# Mutating a nanobody against a rosid IST1-like protein

Target, an IST1-like protein from rosids: MGKKLDYLLGRSFKISKLKTLVNLAISRLAVLKNQRQVRCSHARTDVIQLLNLGHQEPALLRVEYVIKEQNMLDVFLMIEAYCHLLIERITLFQNKECPDELKEAVSSLIFATSRCGGFPELQQIREMFVSRFGKEFAARAAELQNNCGVNLKARI

Starting nanobody, numbered sequentially: QVQLQESGGGLVQAGDSLRLSCTTSGSSVVILFMGWFRQAPGEEREFGASISINGSTNYADSVKGRFTISRDNAKNTVYLQMNSLKAEDTAVYYCAAKRPSFRRPLSSYDYWGQGTQVTVSS

Co-folded model of the target and the binder:
Amino acid sequence: MGKKLDYLLGRSFKISKLKTLVNLAISRLAVLKNQRQVRCSHARTDVIQLLNLGHQEPALLRVEYVIKEQNMLDVFLMIEAYCHLLIERITLFQNKECPDELKEAVSSLIFATSRCGGFPELQQIREMFVSRFGKEFAARAAELQNNCGVNLKARI
Amino acid sequence: QVQLQESGGGLVQAGDSLRLSCTTSGSSVVILFMGWFRQAPGEEREFGASISINGSTNYADSVKGRFTISRDNAKNTVYLQMNSLKAEDTAVYYCAAKRPSFRRPLSSYDYWGQGTQVTVSS
Repeated sequence: MGKKLDYLLGRSFKISKLKTLVNLAISRLAVLKNQRQVRCSHARTDVIQLLNLGHQEPALLRVEYVIKEQNMLDVFLMIEAYCHLLIERITLFQNKECPDELKEAVSSLIFATSRCGGFPELQQIREMFVSRFGKEFAARAAELQNNCGVNLKARI
Repeated sequence: QVQLQESGGGLVQAGDSLRLSCTTSGSSVVILFMGWFRQAPGEEREFGASISINGSTNYADSVKGRFTISRDNAKNTVYLQMNSLKAEDTAVYYCAAKRPSFRRPLSSYDYWGQGTQVTVSS
């Protein structure tokens, strides 16, 4: 009895679990973005107030904080965009190999866990991808993000 | 590889409106921001407007209230609606795209169009 149930659940469970986790991640992103947007807005106001009081050095330090918060908002935008792409193309995961058109999304989400604390759904998504595609795929994902030559060329 | 093609530039009179379009083609990659920049003769290229992948917009102070950036995802096209045009708006307008990056700091845009001329006469 348990072996027949494992057959049925094992074949369809991973795709349905992934879809559930990705939808939960999208819901958490809404909360995380709102928290960061509020912090960023307050920090910008602080910068203006410090400058109005003539406190240039504290204002410059506060600008660094604003930049860090804005960078994190950009990361959340990226994670959200990839999550939506996964939902749209979820049936491509029926194949064992990572779909070519989703390799960037999968790779980026694996890497993004290193940038995001307090995001358990993203961590679980990463674990599913590592289990499905292997540790070597995950290691290459980190390498590709660090070696994005298109970005380096555009800056030069 | 992403390619950007601007259109809609031309010669107009002060006070007129003009709408620029930027169509994205090439490989299917995620674009985090689309932006419009402009460069007057002898000047450095300057930021005009941007739109994020989820629709959030940002504007330079010099164009705020007159320019509106928008996007049609089905057509892979970004628009810049320019109202109440002034002679100071005369420039080559460039469409640009920024890919996701985990690197710091906020980086420059990765892909650029060829530009479209906007000339505003009195």

All structures here, and all verdicts on whether binding rises, falls or holds, are computed rather than measured.

## I to F at position 53

Q: The binder's I53, in CDR2, touches target A81. Is this binder improved by mutating it to F?

A: It appears so, and this mutant becomes the incumbent, the design to build on. The pose shifts: F53 meets target L77, E80, A81 and H84, and binder V30 reaches target L85. The ring probably covers more of the helix.

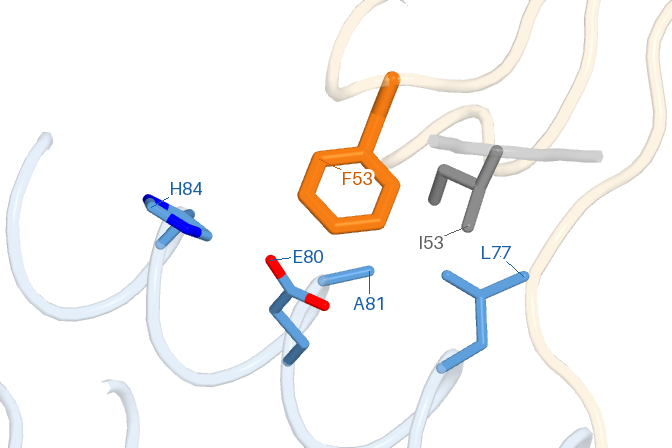
I to F at position 53 by target L77, E80, A81 and H84, with the old side chain gray, the new orange and target residues blue. Dashes in these pictures mark polar contacts in a single prediction; some don't hold up in repeat predictions, and the text doesn't count them.

## F to L at position 33, P to V at position 100

Q: F33 in CDR1 touches target L77, and P100 in CDR3 touches target M78 and Y82. Will L and V, respectively, engage the target more strongly?

A: No, less strongly, by prediction. V100 keeps those neighbors, adding target A81 and a backbone hydrogen bond to Y82, but L33 loses steady contact. That loss may outweigh the gains.

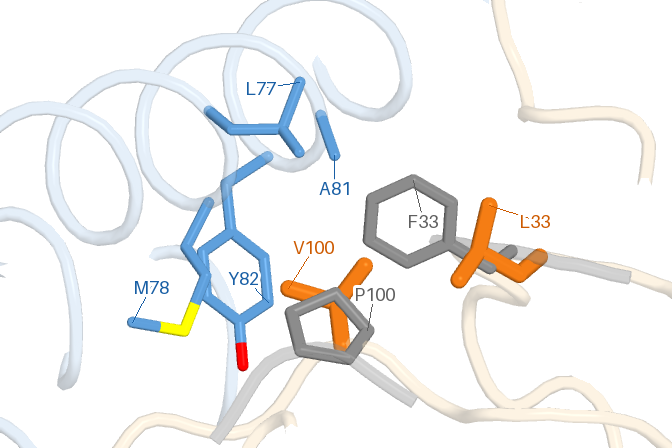
The mutations at 33 and 100, with target L77, M78, A81 and Y82.

## R to F at position 103

Q: R103 in CDR3 lies against target L144 and Q145. What does F here do to affinity?

A: It leaves predicted affinity about the same, so R stays. F103 meets target F111, Q145, N146 and C148, with a backbone hydrogen bond to R155. Extra contacts need not bring an advantage.

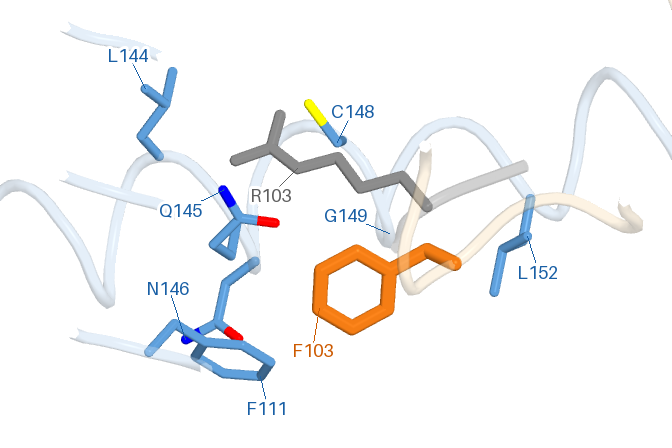
R to F at position 103, with target F111, L144, Q145, N146 and C148.

## S to R at position 101, R to K at position 103

Q: In CDR3, S101 grazes target M78 and R103 touches target L144 and Q145. Does the mutant with R101 and K103 hold on more tightly?

A: Seemingly not; its modelled grip loosens. The pose shifts, R101 still only grazes M78, and K103 has no steady partner. Either mutation could be responsible.

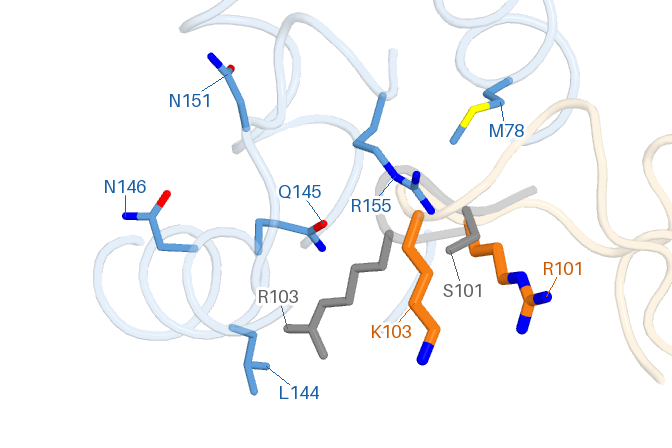
The mutations at 101 and 103, with target M78, L144 and Q145.

## F to Y at position 33

Q: Binder F33 rests on target L77. Would Y help or hurt the interaction?

A: Help, by prediction, making this the incumbent. Y33 keeps L77 and hydrogen-bonds to target D74, while in the shifted pose binder F102 gains a backbone hydrogen bond to target R115. A ring with a hydroxyl probably suits this pairing of greasy and acidic neighbors.

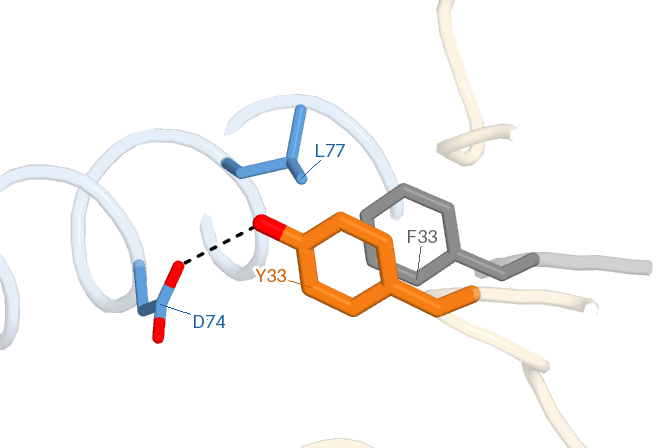
F to Y at position 33, with target D74 and L77.

## Y to V at position 111

Q: The binder's Y111, in CDR3, has no steady target contact. How would V change the interaction?

A: It is predicted to weaken it. V111 also lacks a partner, but the pose moves, and binder N54, R99 and F102 lose polar links to target E80, E104 and R115. Y111 may support the loop's shape.

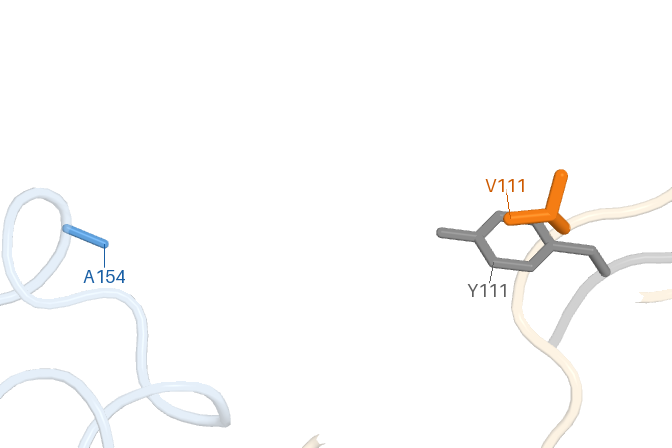
Y to V at position 111, with target A154.

## N to H at position 54, R to D at position 99

Q: N54 in CDR2 touches target L77 and hydrogen-bonds to E80; R99 in CDR3 forms a salt bridge with target E104. Is this binder improved by H54 and D99?

A: It appears not; predicted binding worsens greatly. No reliable pose emerges, so the new contacts are unknown. D99 may repel E104, though H54 could share the blame.

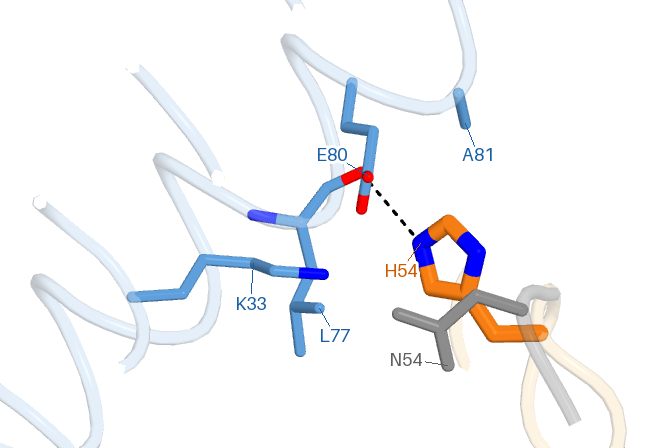
N to H at position 54, with target K33, L77, E80 and A81.

## Y to V at position 33, K to Q at position 98

Q: Binder Y33 contacts target D74 and L77, while K98 in CDR3 brushes D74. Will V33 and Q98 let the binder engage more strongly?

A: No, less strongly, as modelled. Neither makes steady contact, and the pose shifts. Losing the ring and its hydroxyl is a plausible cause, although this mutant cannot isolate it.

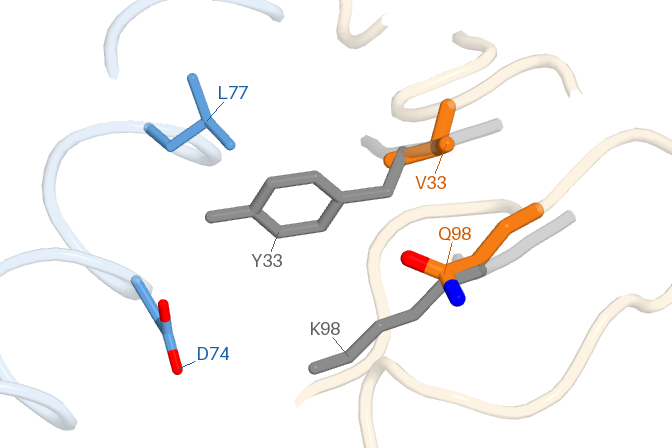
The mutations at 33 and 98, with target D74 and L77.

## R to G at position 104, P to F at position 105

Q: R104 and P105 in CDR3 only skim target N71. What do G104 and F105 do to affinity?

A: They raise predicted affinity, and both join the incumbent. G104 makes only glancing contact, but F105 lies against target Q70 and D74, with a backbone hydrogen bond to N71. Binder L106 reaches target I67, while binder F102 trades its hydrogen bond to target R115 for packing. The ring likely adds contact surface, perhaps helped by glycine's flexibility.

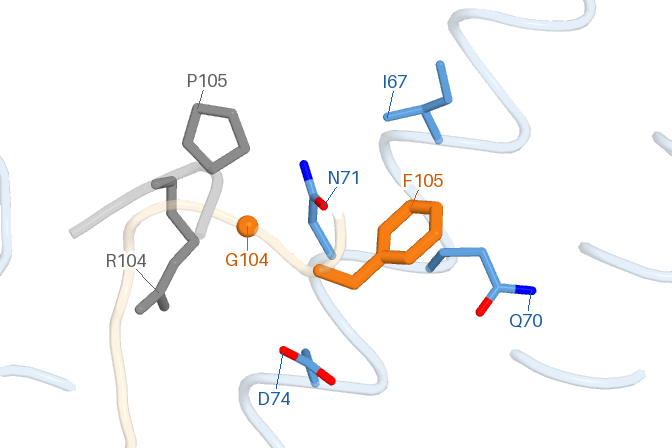
The mutations at 104 and 105, old binder overlaid on the new pose, with target I67, Q70, N71 and D74.

## N to Y at position 54

Q: Binder N54 touches target L77 and hydrogen-bonds to E80. Does the Y mutant hold on more tightly?

A: Seemingly not; its predicted grip loosens sharply. Y54 touches target L77, E80 and H84 without that bond, and binder L32, Y33 and F53 lose contacts. Its bulk probably disturbs these neighbors.

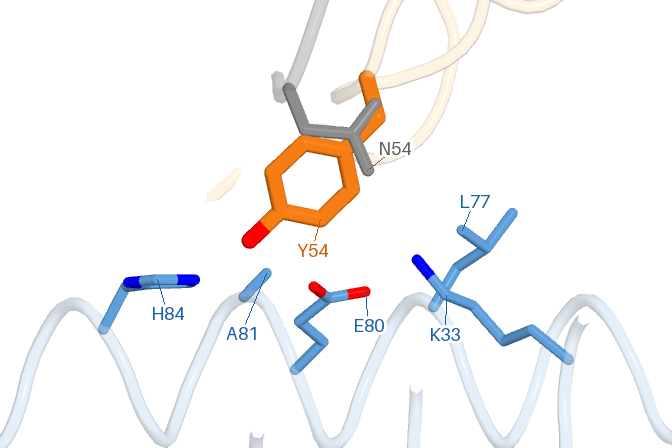
N to Y at position 54, with target L77, E80 and H84.

## F to K at position 105, S to Q at position 108

Q: Binder F105 contacts target Q70, N71 and D74; S108 in CDR3 has no steady partner. Would K105 and Q108 help or hurt?

A: Hurt, by prediction. Neither settles against the target, and binder L106 leaves target I67. The missing ring is the likelier cause.

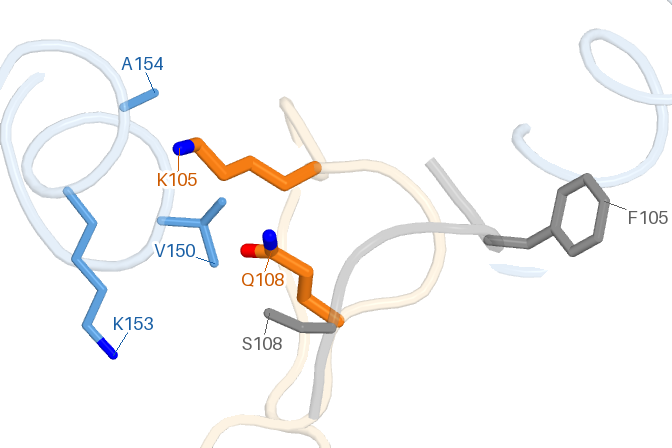
The mutations at 105 and 108, old binder overlaid on the new pose, with target V150, K153 and A154.

## S to V at position 101, F to K at position 105

Q: Binder S101 grazes target M78, and binder F105 contacts target Q70, N71 and D74. How would V101 and K105 change the interaction?

A: They are predicted to weaken it greatly. V101 merely brushes target M78, Y82 and E104, and K105 loses the ring's contacts. This drop exceeds the previous mutant's, so V101 may add a cost that the contacts don't explain.

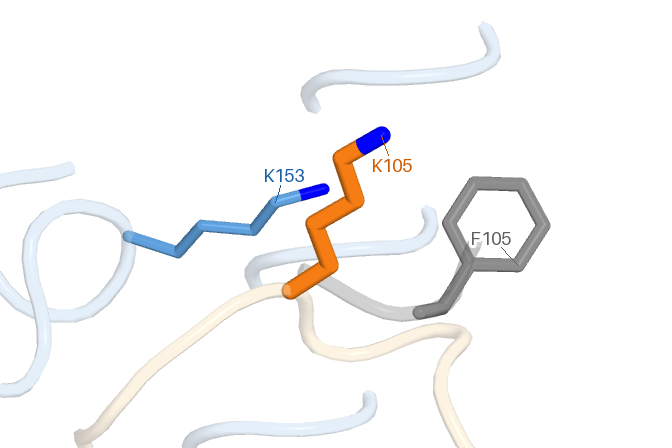
F to K at position 105, old binder overlaid on the new pose, with target K153.

## L to N at position 106

Q: L106 in CDR3 leans on target I67. Is this binder improved by N here?

A: It appears not; computed binding worsens. N106 finds no steady partner, probably because a polar amide is a poor match for isoleucine.

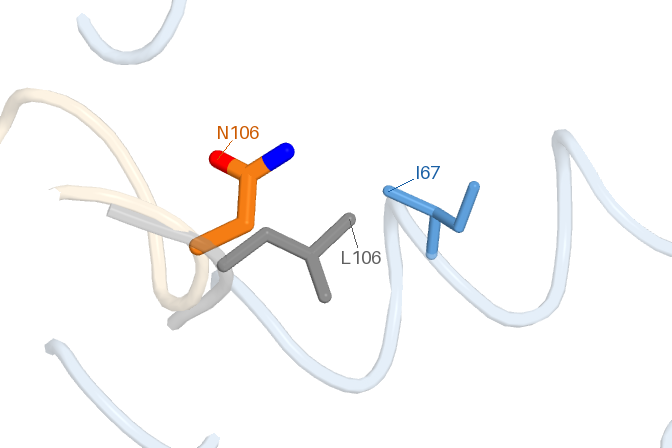
L to N at position 106, with target I67.

## L to N at position 32

Q: L32 in CDR1 sits against target L77 and M78. Will N let the binder engage more strongly?

A: No, the prediction is less strongly. N32 keeps L77 but loses M78, suggesting that this greasy patch prefers a nonpolar partner.

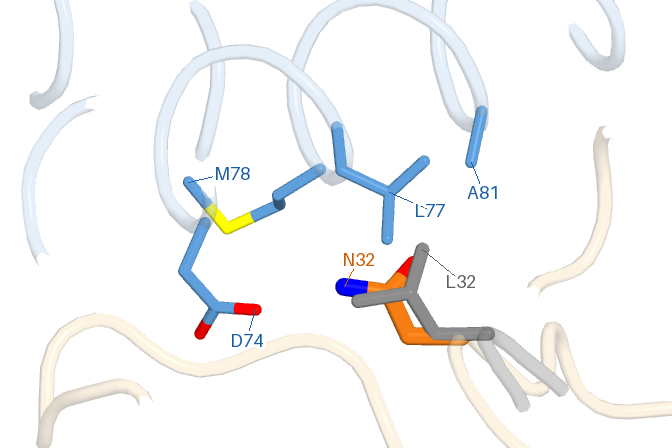
L to N at position 32, with target L77 and M78.

## Y to K at position 33

Q: Binder Y33 touches target L77 and D74, hydrogen-bonding to the latter. What does K do to affinity?

A: It reduces predicted affinity, even though K33 keeps L77 and forms a salt bridge with D74. Pairing charges apparently cannot replace the rigid ring.

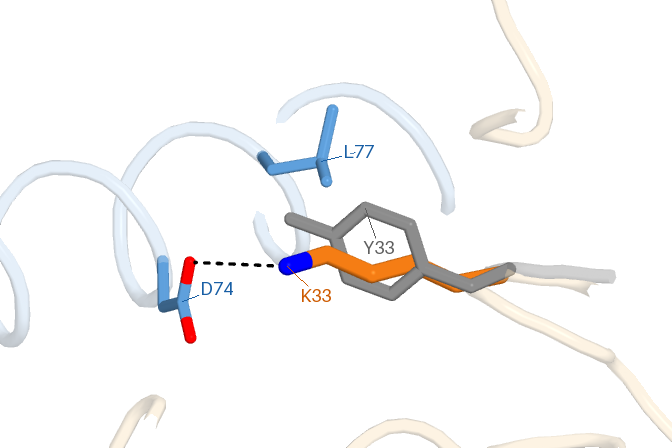
Y to K at position 33, with target D74 and L77.

## F to G at position 105

Q: Binder F105 contacts target Q70, N71 and D74. Does the G mutant hold on more tightly?

A: Seemingly not; its modelled grip loosens. G105 only skims N71, and binder L106 loses target I67. With G104 unchanged, this suggests that the ring itself matters.

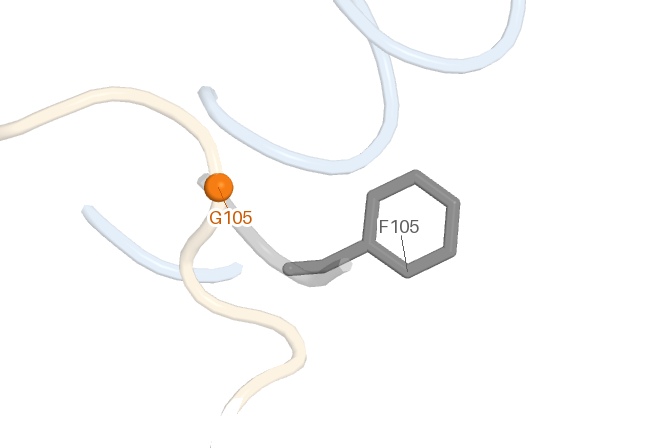
F to G at position 105, old binder overlaid on the new pose, with no target residue near enough to draw.

## F to W at position 102

Q: F102 in CDR3 nestles among target V75, M78, F111, A112 and R115. Would W help or hurt?

A: Neither, really, by prediction, so F stays. W102 keeps those neighbors and adds a hydrogen bond to target Q145. The site seems to accept either ring.

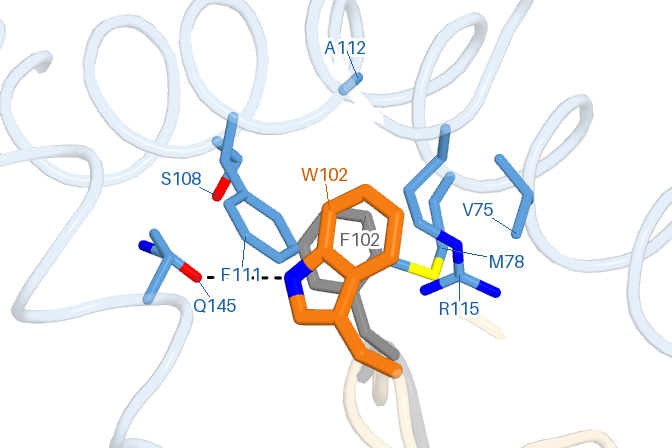
F to W at position 102, with target V75, M78, F111, A112, R115 and Q145.

## What this target wants

The best design carries Y33, F53, G104 and F105, and is predicted to bind far better than the start: QVQLQESGGGLVQAGDSLRLSCTTSGSSVVILYMGWFRQAPGEEREFGASISFNGSTNYADSVKGRFTISRDNAKNTVYLQMNSLKAEDTAVYYCAAKRPSFRGFLSSYDYWGQGTQVTVSS

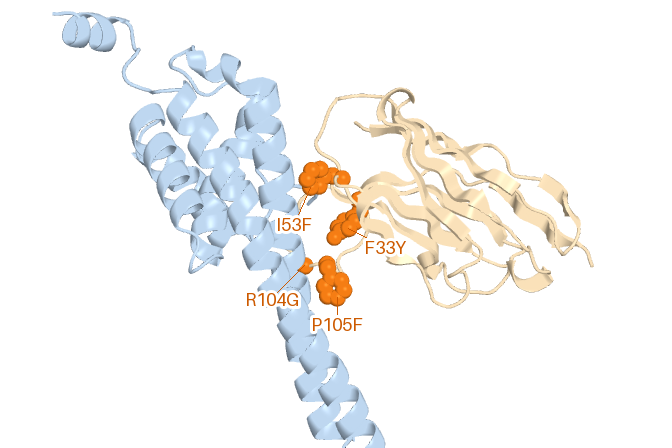
The final complex, target pale blue and binder pale orange, with side chains that differ from the start as orange spheres.

The predictions favor aromatic binder residues along the target's helical surface from Q70 to H84: Y at 33, F at 53, and F at 105, which was tested only alongside G104. They also favor nonpolar leucines at binder 32 and 106, facing target L77, M78 and I67. Binder 102 accepts F or W, and 103 accepts R or F.

For polar contacts, they favor keeping the binder's small N54 by target E80 and probably its positive R99 by target E104. They disfavor bulk at binder 54, losing the rings at 33 or 105, and N in place of either leucine. They also caution against shrinking binder Y111, which seems to matter without steadily touching the target.